# Reading an antibody interface with a hyacinth proteinase inhibitor

Our starting design is an antibody Fv that sits mainly against the loops of its target, the Bowman-Birk type proteinase inhibitor A4 from Hyacinthus orientalis. Every structure and effect described here rests on computation rather than measurement.

Target sequence: WPPVEGRPSCKRCGACTRMWPPEANRCVCDDIVPQCHEGCSKCEKVDTRSGKPLYQCQSFEYYNCAA

Starting VH and VL sequences: VH: EVQLVQSGAEVKKPGESLKISCKGSGYTSRFVWIGWVRQMPGKGLEWMGDILIQFGYTYYSEKFKVQVTISADKSISTAYLQWSSLKASDTAMYYCARLLTFRTPYLDYWGQGTLVTVSS VL: DIVMTQTPLSLSVTPGQPASISCRSSQSLVLSNGNIYLHWYLQKPGQSPQLLIYEVSNRSEGVPDRFSGSGSGTDFTLKISRVEAEDVGVYYCMQGTHLSLTFGQGTKVEIK

Folding the sequences together gives this model.
């Protein structure tokens, strides 16, 4: 797995894999953002009523999760 | 709000099969782990295993991995706990709960429980 | 598996008095990243368990501030600063390594 200090941040992580050690886990990030991070393998547009294009990364990725 | 609704109480005889269910609603995440916890009469809580509903990936407690089958139907957001041949010692309350897995796993929302009674 | 040992197993408390519950793990719950996989649950009479405290000291939503958790390594404590009638039930600690979960035996709290 990649080094922890190089991982993208996620404010709200959803489900994670159940791997050992904890650093080996990938998570889904529930954040809705103006742009998915560069390593996101499945970036999908979210339909909001704001009129601004917003996105969510739908793949399991190596994040630093705040919550 | 997240809600987990379990199937009703069961009265069974030894050797019979059983499949109990846990239907979830109100999730804000696309992928959900559901865990199963046993509580024998007058006893404490025991984690049995868990499942990632959308993919069917399961983890079992070593104690329970040969005793039960955990499965899911993602189309109805439902997890199952199943016995092929019940024993009297399977008499217990069975809870499902949502398992959060980021950083450190813990159970935050619990179902109401399913009482399973196995007697001759 | 990590064994979780609670003391006492039963506690009878005068209303308004403090209560303290100890939980000891058979091995350190402190990971190399500094996270501590220790949580507390309350099961009120006739109810499902509910999350009380996660990651040693964080109160779950709606949990009164009279509940506090502390500890590190192998020794953890749940404190209730003033026990109320609604606090009766069985308290469980749980360790949550990502592969297996184990509960303590439970501590029954009653009002005397």

Numbering is sequential along each chain. Binder residues carry the prefix VH or VL, and all others belong to the target.

Look first at the target's R18. It forms a salt bridge with VH D50, surrounded by VH W33, VH Y59, VH L99, VH T101 and VL L99. Nearby, W20 rests against VL L31, VL H98 and VL L99. Elsewhere, VH S29 and VH R30 make polar contacts with D30, while VH F31 meets V28, VH F55 meets F60, and VH F102 meets C13, C65 and A67.

Each step is compared with the reference, the best design so far.

## CDR-L3 and the heavy-chain aromatics

What is your best estimate: does VL H98W, in CDR-L3, strengthen, weaken or preserve binding?

Prediction: it strengthens binding. Histidine touches only W20, whereas tryptophan spreads across R18, W20, P22 and N25 and adds a backbone hydrogen bond to R18. VH W33 also gains A15, although VH L99 loses R18. The larger ring probably helps by covering more of this stretch of the target. This variant becomes the reference.

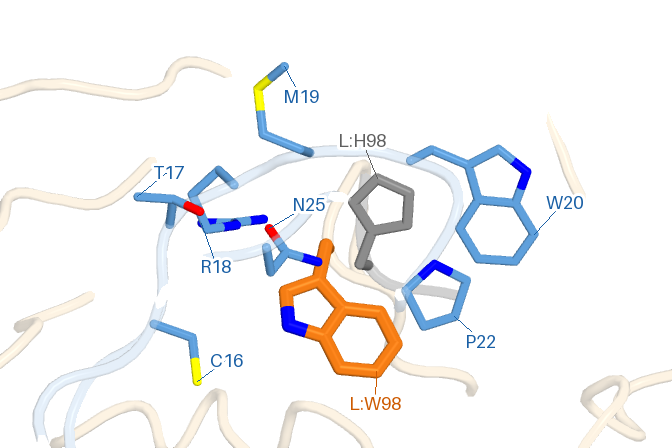
VL H98W beside target R18, W20, P22 and N25, with the old side chain gray, the new one orange and the target's residues blue. Here and below, any dashes link polar atoms that lie close in one sampled model; a bond that most other predictions lack is treated as absent in the text.

Do VH F31Y, VH W33Y and VL T97L leave binding intact?

Prediction: no, they impair it severely. In the reference, VH F31 lies against V28 and F60, VL T97 touches W20, and VH W33 contacts A15 and R18 while hydrogen bonding to the C16 backbone. The variant cannot be placed reliably, so its contacts are unknown. Tyrosine may fail to reproduce the tryptophan's hydrogen bond, but this step cannot separate the three substitutions. The reference stays.

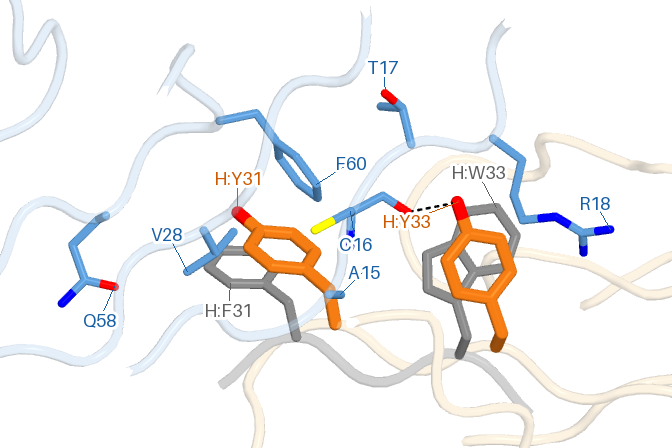
VH W33Y and VH F31Y with target A15, C16, R18, V28 and F60.

What do VH R103P and VL W98Q do to binding?

Prediction: nothing notable; binding holds steady. The proline in CDR-H3 gives up arginine's contact with A67 and only grazes P22. Glutamine trades tryptophan's broad footprint for a faint touch on W20. Among other shifts, VH F55 loses F60, but VH L99 regains R18 and VH F102 adds C16 and A66, which may compensate. Neither substitution is kept.

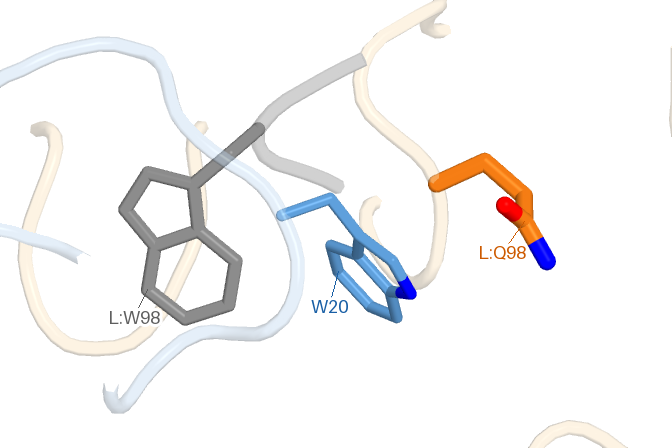
VL W98Q near target W20, with the old binder overlaid on the new pose.

Is the variant with VH F31Y and VH F102I worse at binding than the reference?

Prediction: yes, far worse. The two phenylalanines cover nonpolar patches, V28 and F60 for the first, C13 and A67 for the second. No dependable arrangement emerges for their replacements. A hydroxyl may be unwelcome on the first patch, or a branched side chain may fit the second poorly. VH F31Y has now appeared in two large losses, though never alone. We keep the reference.

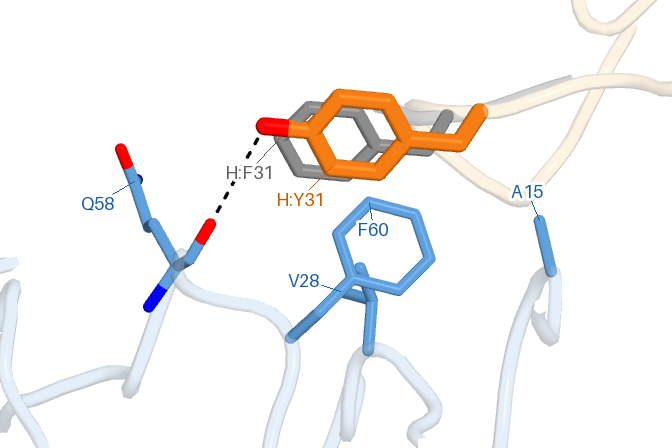
VH F31Y among target A15, V28, Q58 and F60.

Would a variant with VL W98G and VL S100T bind better or worse than the reference?

Prediction: worse. Glycine has no side chain to cover R18, P22 and N25, and it scarcely reaches W20. Threonine loses the serine's marginal contact with R18, and the hydrogen bond to E23 passes from VL S32 to VL N33. Lost packing in CDR-L3 is the likely cost, and both substitutions are dropped.

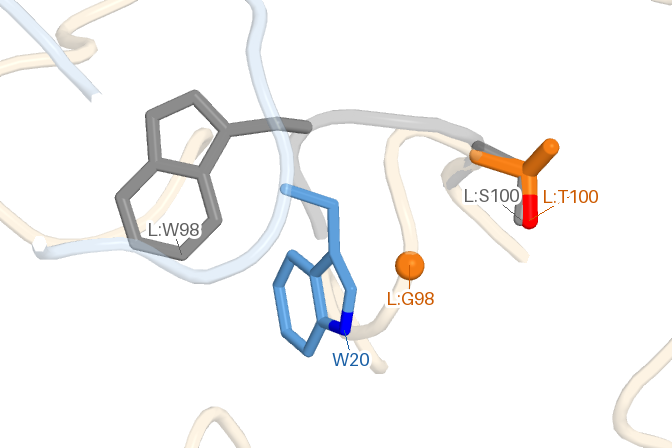
VL W98G and VL S100T near target W20, with the old binder overlaid on the new pose.

## CDR-H2 and the polar contacts of CDR-H1 and CDR-L1

Would you estimate that VH F55Y with VH R103L strengthens, weakens or preserves binding?

Prediction: it weakens binding greatly. The original residues contact F60 and A67 respectively, and the variant has no trustworthy placement. Since proline was tolerated at VH 103 in another combination, suspicion leans toward the new hydroxyl beside F60, although leucine is not cleared. The reference stands.

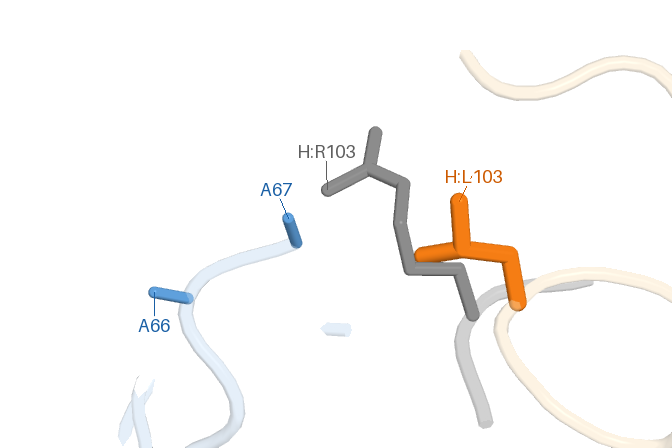
VH R103L beside target A66 and A67.

Does binding stay intact with VH S29R, VH Y59E and VL L101D?

Prediction: no, it is badly impaired. In the reference, VH S29 hydrogen bonds to D30, VH Y59 lies against R18, and VL L101 brushes R18. Each new charge looks complementary to its neighbor on the target, yet no convincing complex results. Perhaps the acids cost too much to bury, or arginine is too long for the serine's place. None is carried forward.

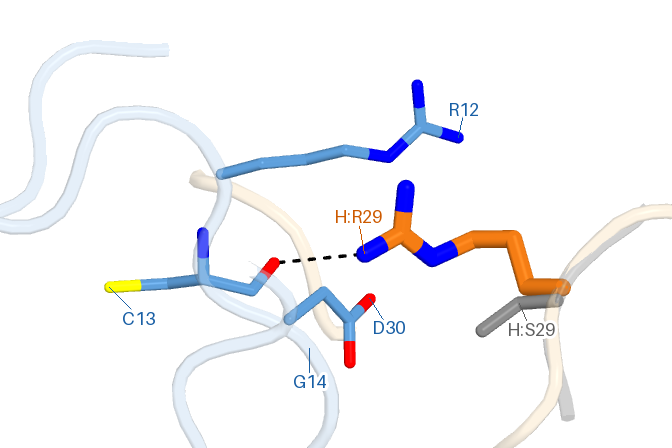
VH S29R near target R12, C13, G14 and D30, with the old binder overlaid on the new pose.

What happens to binding with VL S32K and VL W98I?

Prediction: it weakens sharply. Serine's hydrogen bond to E23 disappears, and lysine finds no lasting partner despite its opposite charge. Isoleucine retains only W20 from tryptophan's footprint, and VL T97 loses W20. Added heavy-chain packing around R18 apparently cannot offset the combined losses, so the reference remains.

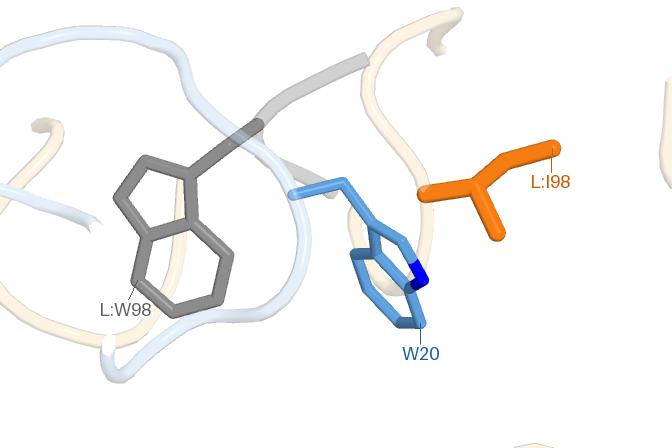
VL W98I near target W20, with the old binder overlaid on the new pose.

Is the variant with VH Y57W and VH F102Y a worse binder than the reference?

Prediction: no, it is slightly better. In CDR-H2, VH Y57 has no consistent contact, while tryptophan reaches T17 and F60. In CDR-H3, the new tyrosine keeps C13 but loses A67. The tryptophan's added coverage is a plausible source of the gain, though the pair is not separated. Both enter the new reference.

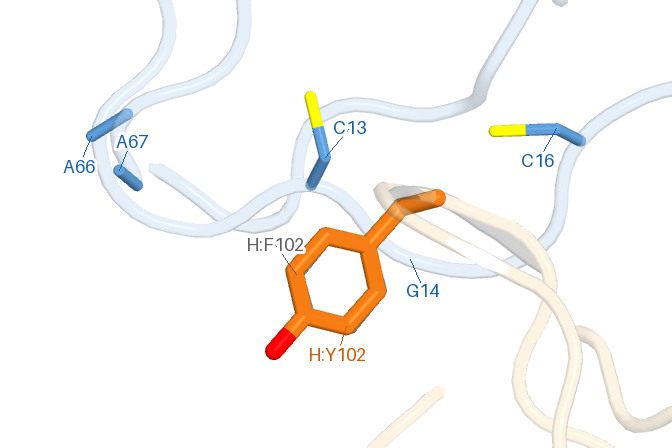
VH F102Y with target C13, G14, C16, A66 and A67.

Would the variant with VH F31I and VL W98Q bind the target better or worse than the reference?

Prediction: worse than the reference. Isoleucine keeps V28 but exchanges F60 for A15. Glutamine retains R18, M19 and N25, including the backbone hydrogen bond, but loses W20 and P22. Because VL W98Q was tolerated earlier, the missing ring at VH 31 may matter more, although the background differs. Neither is kept.

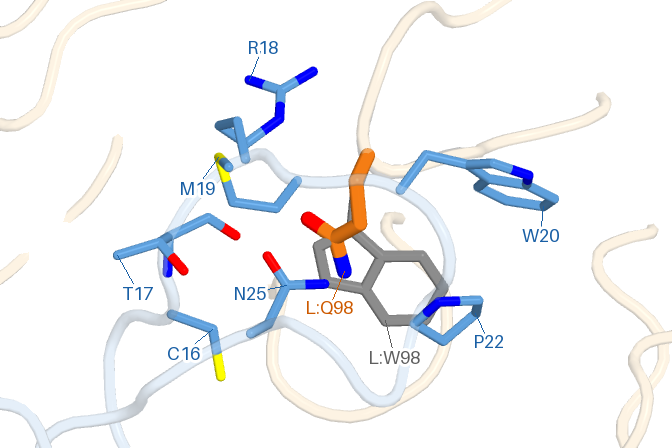
VL W98Q with target R18, M19, W20, P22 and N25.

## CDR-L2 and the surroundings of R18 and W20

By your estimate, does VL S60F strengthen, weaken or preserve binding?

Prediction: it preserves binding. Neither serine nor phenylalanine at this CDR-L2 position engages the target consistently, and VH W57 loses T17 without evident cost. A large hydrophobic side chain presumably offers little with no target surface to cover. The reference keeps its serine.

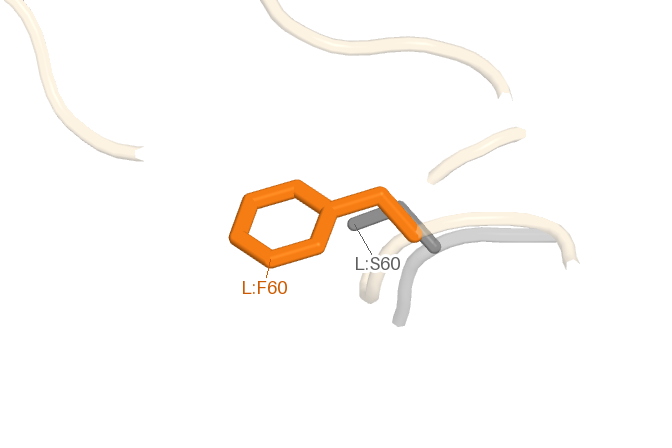
VL S60F, with no target residue close enough to draw.

Do VH D50R, VL W98T and VL L99Y leave binding intact?

Prediction: no, they impair it greatly. The reference has a salt bridge from VH D50 to R18, broad packing from VL W98, and VL L99 against W20. The variant's position is too uncertain to assign contacts. Placing a positive charge where R18 had an acidic partner is an obvious suspect, but both CDR-L3 substitutions could contribute. All three are dropped.

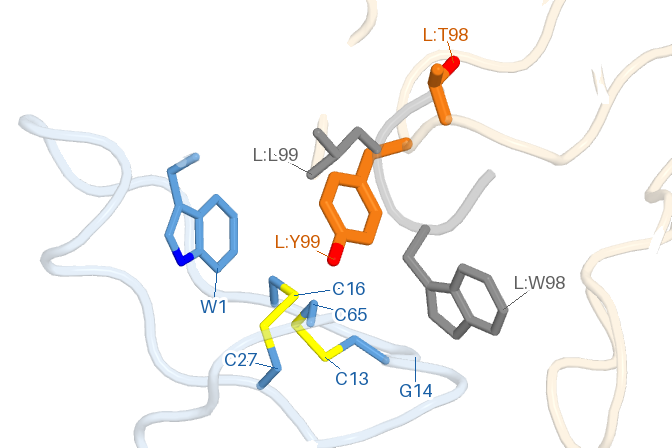
VL W98T and VL L99Y with target W1, C13, C16, C27 and C65, the old binder overlaid on the new pose.

What do VH Y59W and VL T97Y do to binding?

Prediction: they weaken it slightly. Tryptophan still lies against R18 but lacks tyrosine's hydrogen bond to its backbone, while VL 97 touches W20 either way. Elsewhere, VH R30 gains a salt bridge to E44, as VH R103 loses A67, VL S32 loses E23 and VL W98 stops packing against R18. The missing hydrogen bonds may explain the small cost. The reference is unchanged.

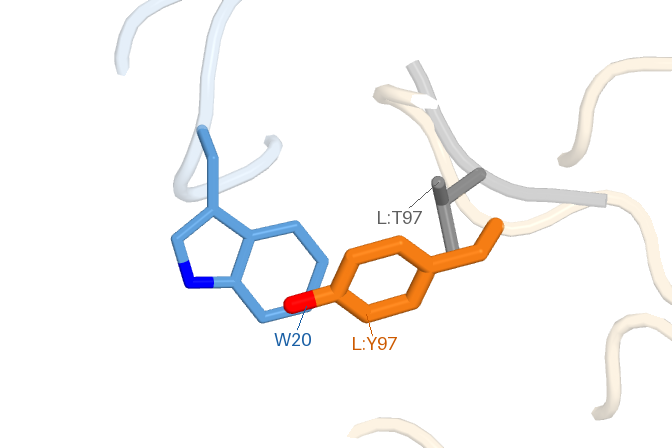
VL T97Y beside target W20.

Is the variant with VH W57L and VL S32K worse at binding than the reference?

Prediction: yes, it is worse. Leucine gives up tryptophan's contacts with T17 and F60, and lysine merely skims E23 where serine made a hydrogen bond. Either loss could be responsible. In neither VL S32K variant does lysine form the salt bridge you might expect. We retain the reference.

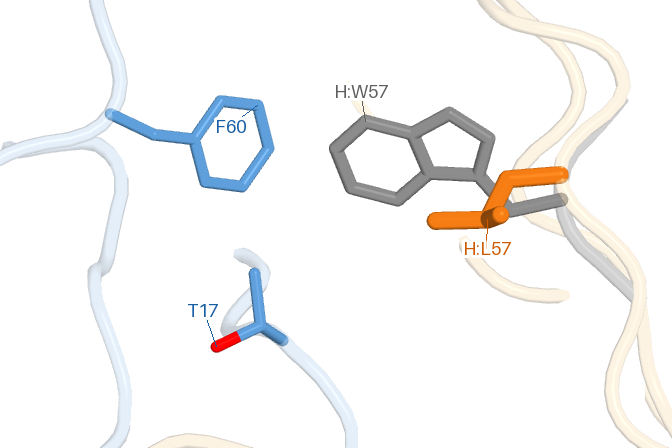
VH W57L beside target T17 and F60.

## CDR-H1 and the two CDR3 loops

Would a variant with VH R30K, VH L100I and VL T97L bind better or worse?

Prediction: slightly better than the reference. Lysine keeps arginine's hydrogen bond and packing with Q58, though it sits near the like charge of K42. VH 100 has no regular contact before or after, and VL 97 stays against W20. Around R18, VH L99 gains packing, VL W98 withdraws, and VL L99 takes over the backbone hydrogen bond. VL S32 also loses E23. These contacts do not clearly explain the gain, but all three substitutions enter the reference.

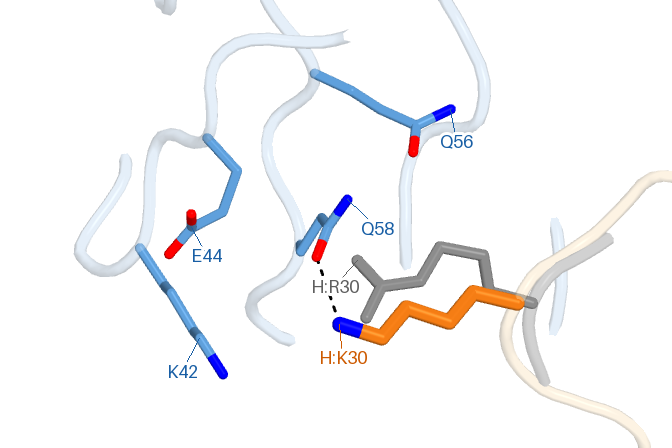
VH R30K among target K42, E44, Q56 and Q58.

What is your estimate for VH K30R, VL L97Y and VL W98Q: is binding strengthened, weakened or preserved?

Prediction: preserved. Arginine keeps Q58 and adds a salt bridge to D30, packing against Q56, and hydrogen bonds to the C29 and C57 backbones, though VH S29 loses D30. Tyrosine maintains leucine's contact with W20, but glutamine and VL L31 both lose that residue. Gains on one side may balance losses on the other, and the reference stays.

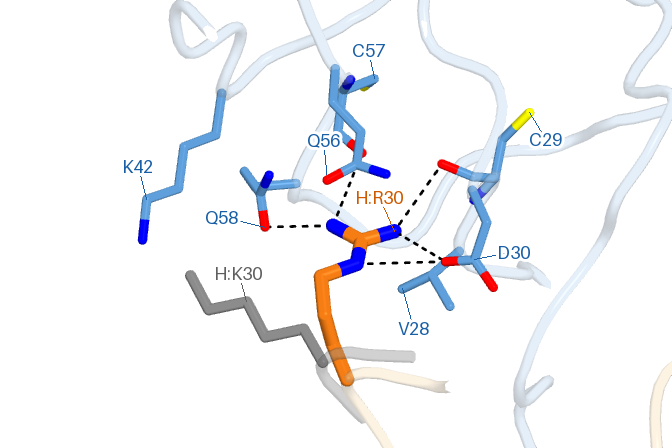
VH K30R with target C29, D30, Q56, C57 and Q58.

Is binding left intact by VH S29Y and VH L99W?

Prediction: no, it is severely impaired. The serine hydrogen bonds to D30 and the leucine lies against R18, whereas the variant settles into no reliable arrangement. Both replacements are much larger, so crowding at either site is a reasonable inference. Neither is kept.

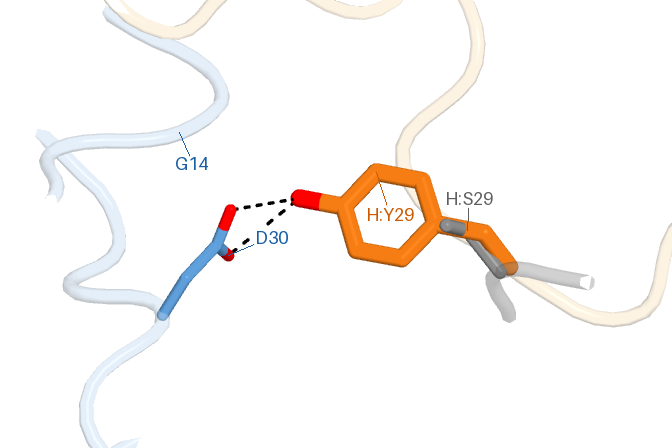
VH S29Y near target G14 and D30, with the old binder overlaid on the new pose.

## The interface as a whole

The best design in this series carries VH R30K, VH Y57W, VH L100I, VH F102Y, VL T97L and VL H98W. It is predicted to bind far better than the start, with a confidently modelled interface.

Final VH and VL sequences: VH: EVQLVQSGAEVKKPGESLKISCKGSGYTSKFVWIGWVRQMPGKGLEWMGDILIQFGWTYYSEKFKVQVTISADKSISTAYLQWSSLKASDTAMYYCARLITYRTPYLDYWGQGTLVTVSS VL: DIVMTQTPLSLSVTPGQPASISCRSSQSLVLSNGNIYLHWYLQKPGQSPQLLIYEVSNRSEGVPDRFSGSGSGTDFTLKISRVEAEDVGVYYCMQGLWLSLTFGQGTKVEIK

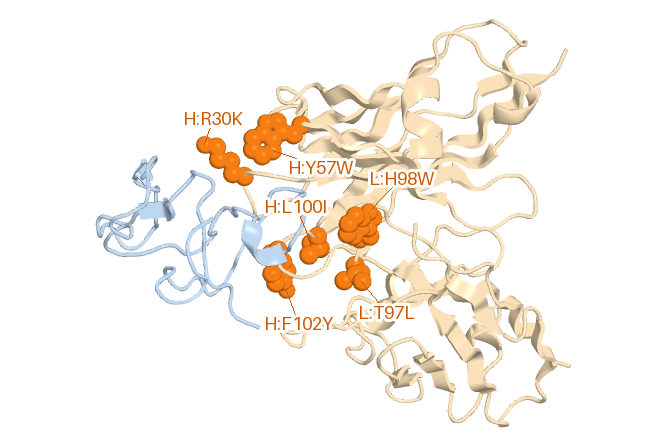
The whole final complex, with the target pale blue, the binder pale orange and the side chains that differ from the start as orange spheres.

So what does this target want? Most substitutions come in groups, so preferences at single positions are inferences. Around R18, the predictions favor an acid at VH 50, with packing from VH W33, VH L99 and VH T101. VH W33 and VH T101 also hydrogen bond to the C16 backbone.

Around W20, they favor a hydrophobic cluster of VL L31, VL L97, VL W98 and VL L99. Tryptophan in place of histidine at VL 98 is the only gain traced to a single substitution, although glutamine is tolerated there in some combinations.

Over F60, they favor VH F31, VH L52, VH F55 and VH W57, and against C13, phenylalanine or tyrosine at VH 102. At the polar edge, they favor a small serine at VH 29 facing D30, and lysine or arginine at VH 30 reaching Q58.

The predictions disfavor variants with bulk at VH 29 or VH 99, tyrosine at VH 31, VH 33 or VH 55, glycine, isoleucine or threonine at VL 98, or a reversed charge at VH 50. They also give no support to adding a charge, as at VL 32 or VH 59, simply because its opposite lies nearby on the target.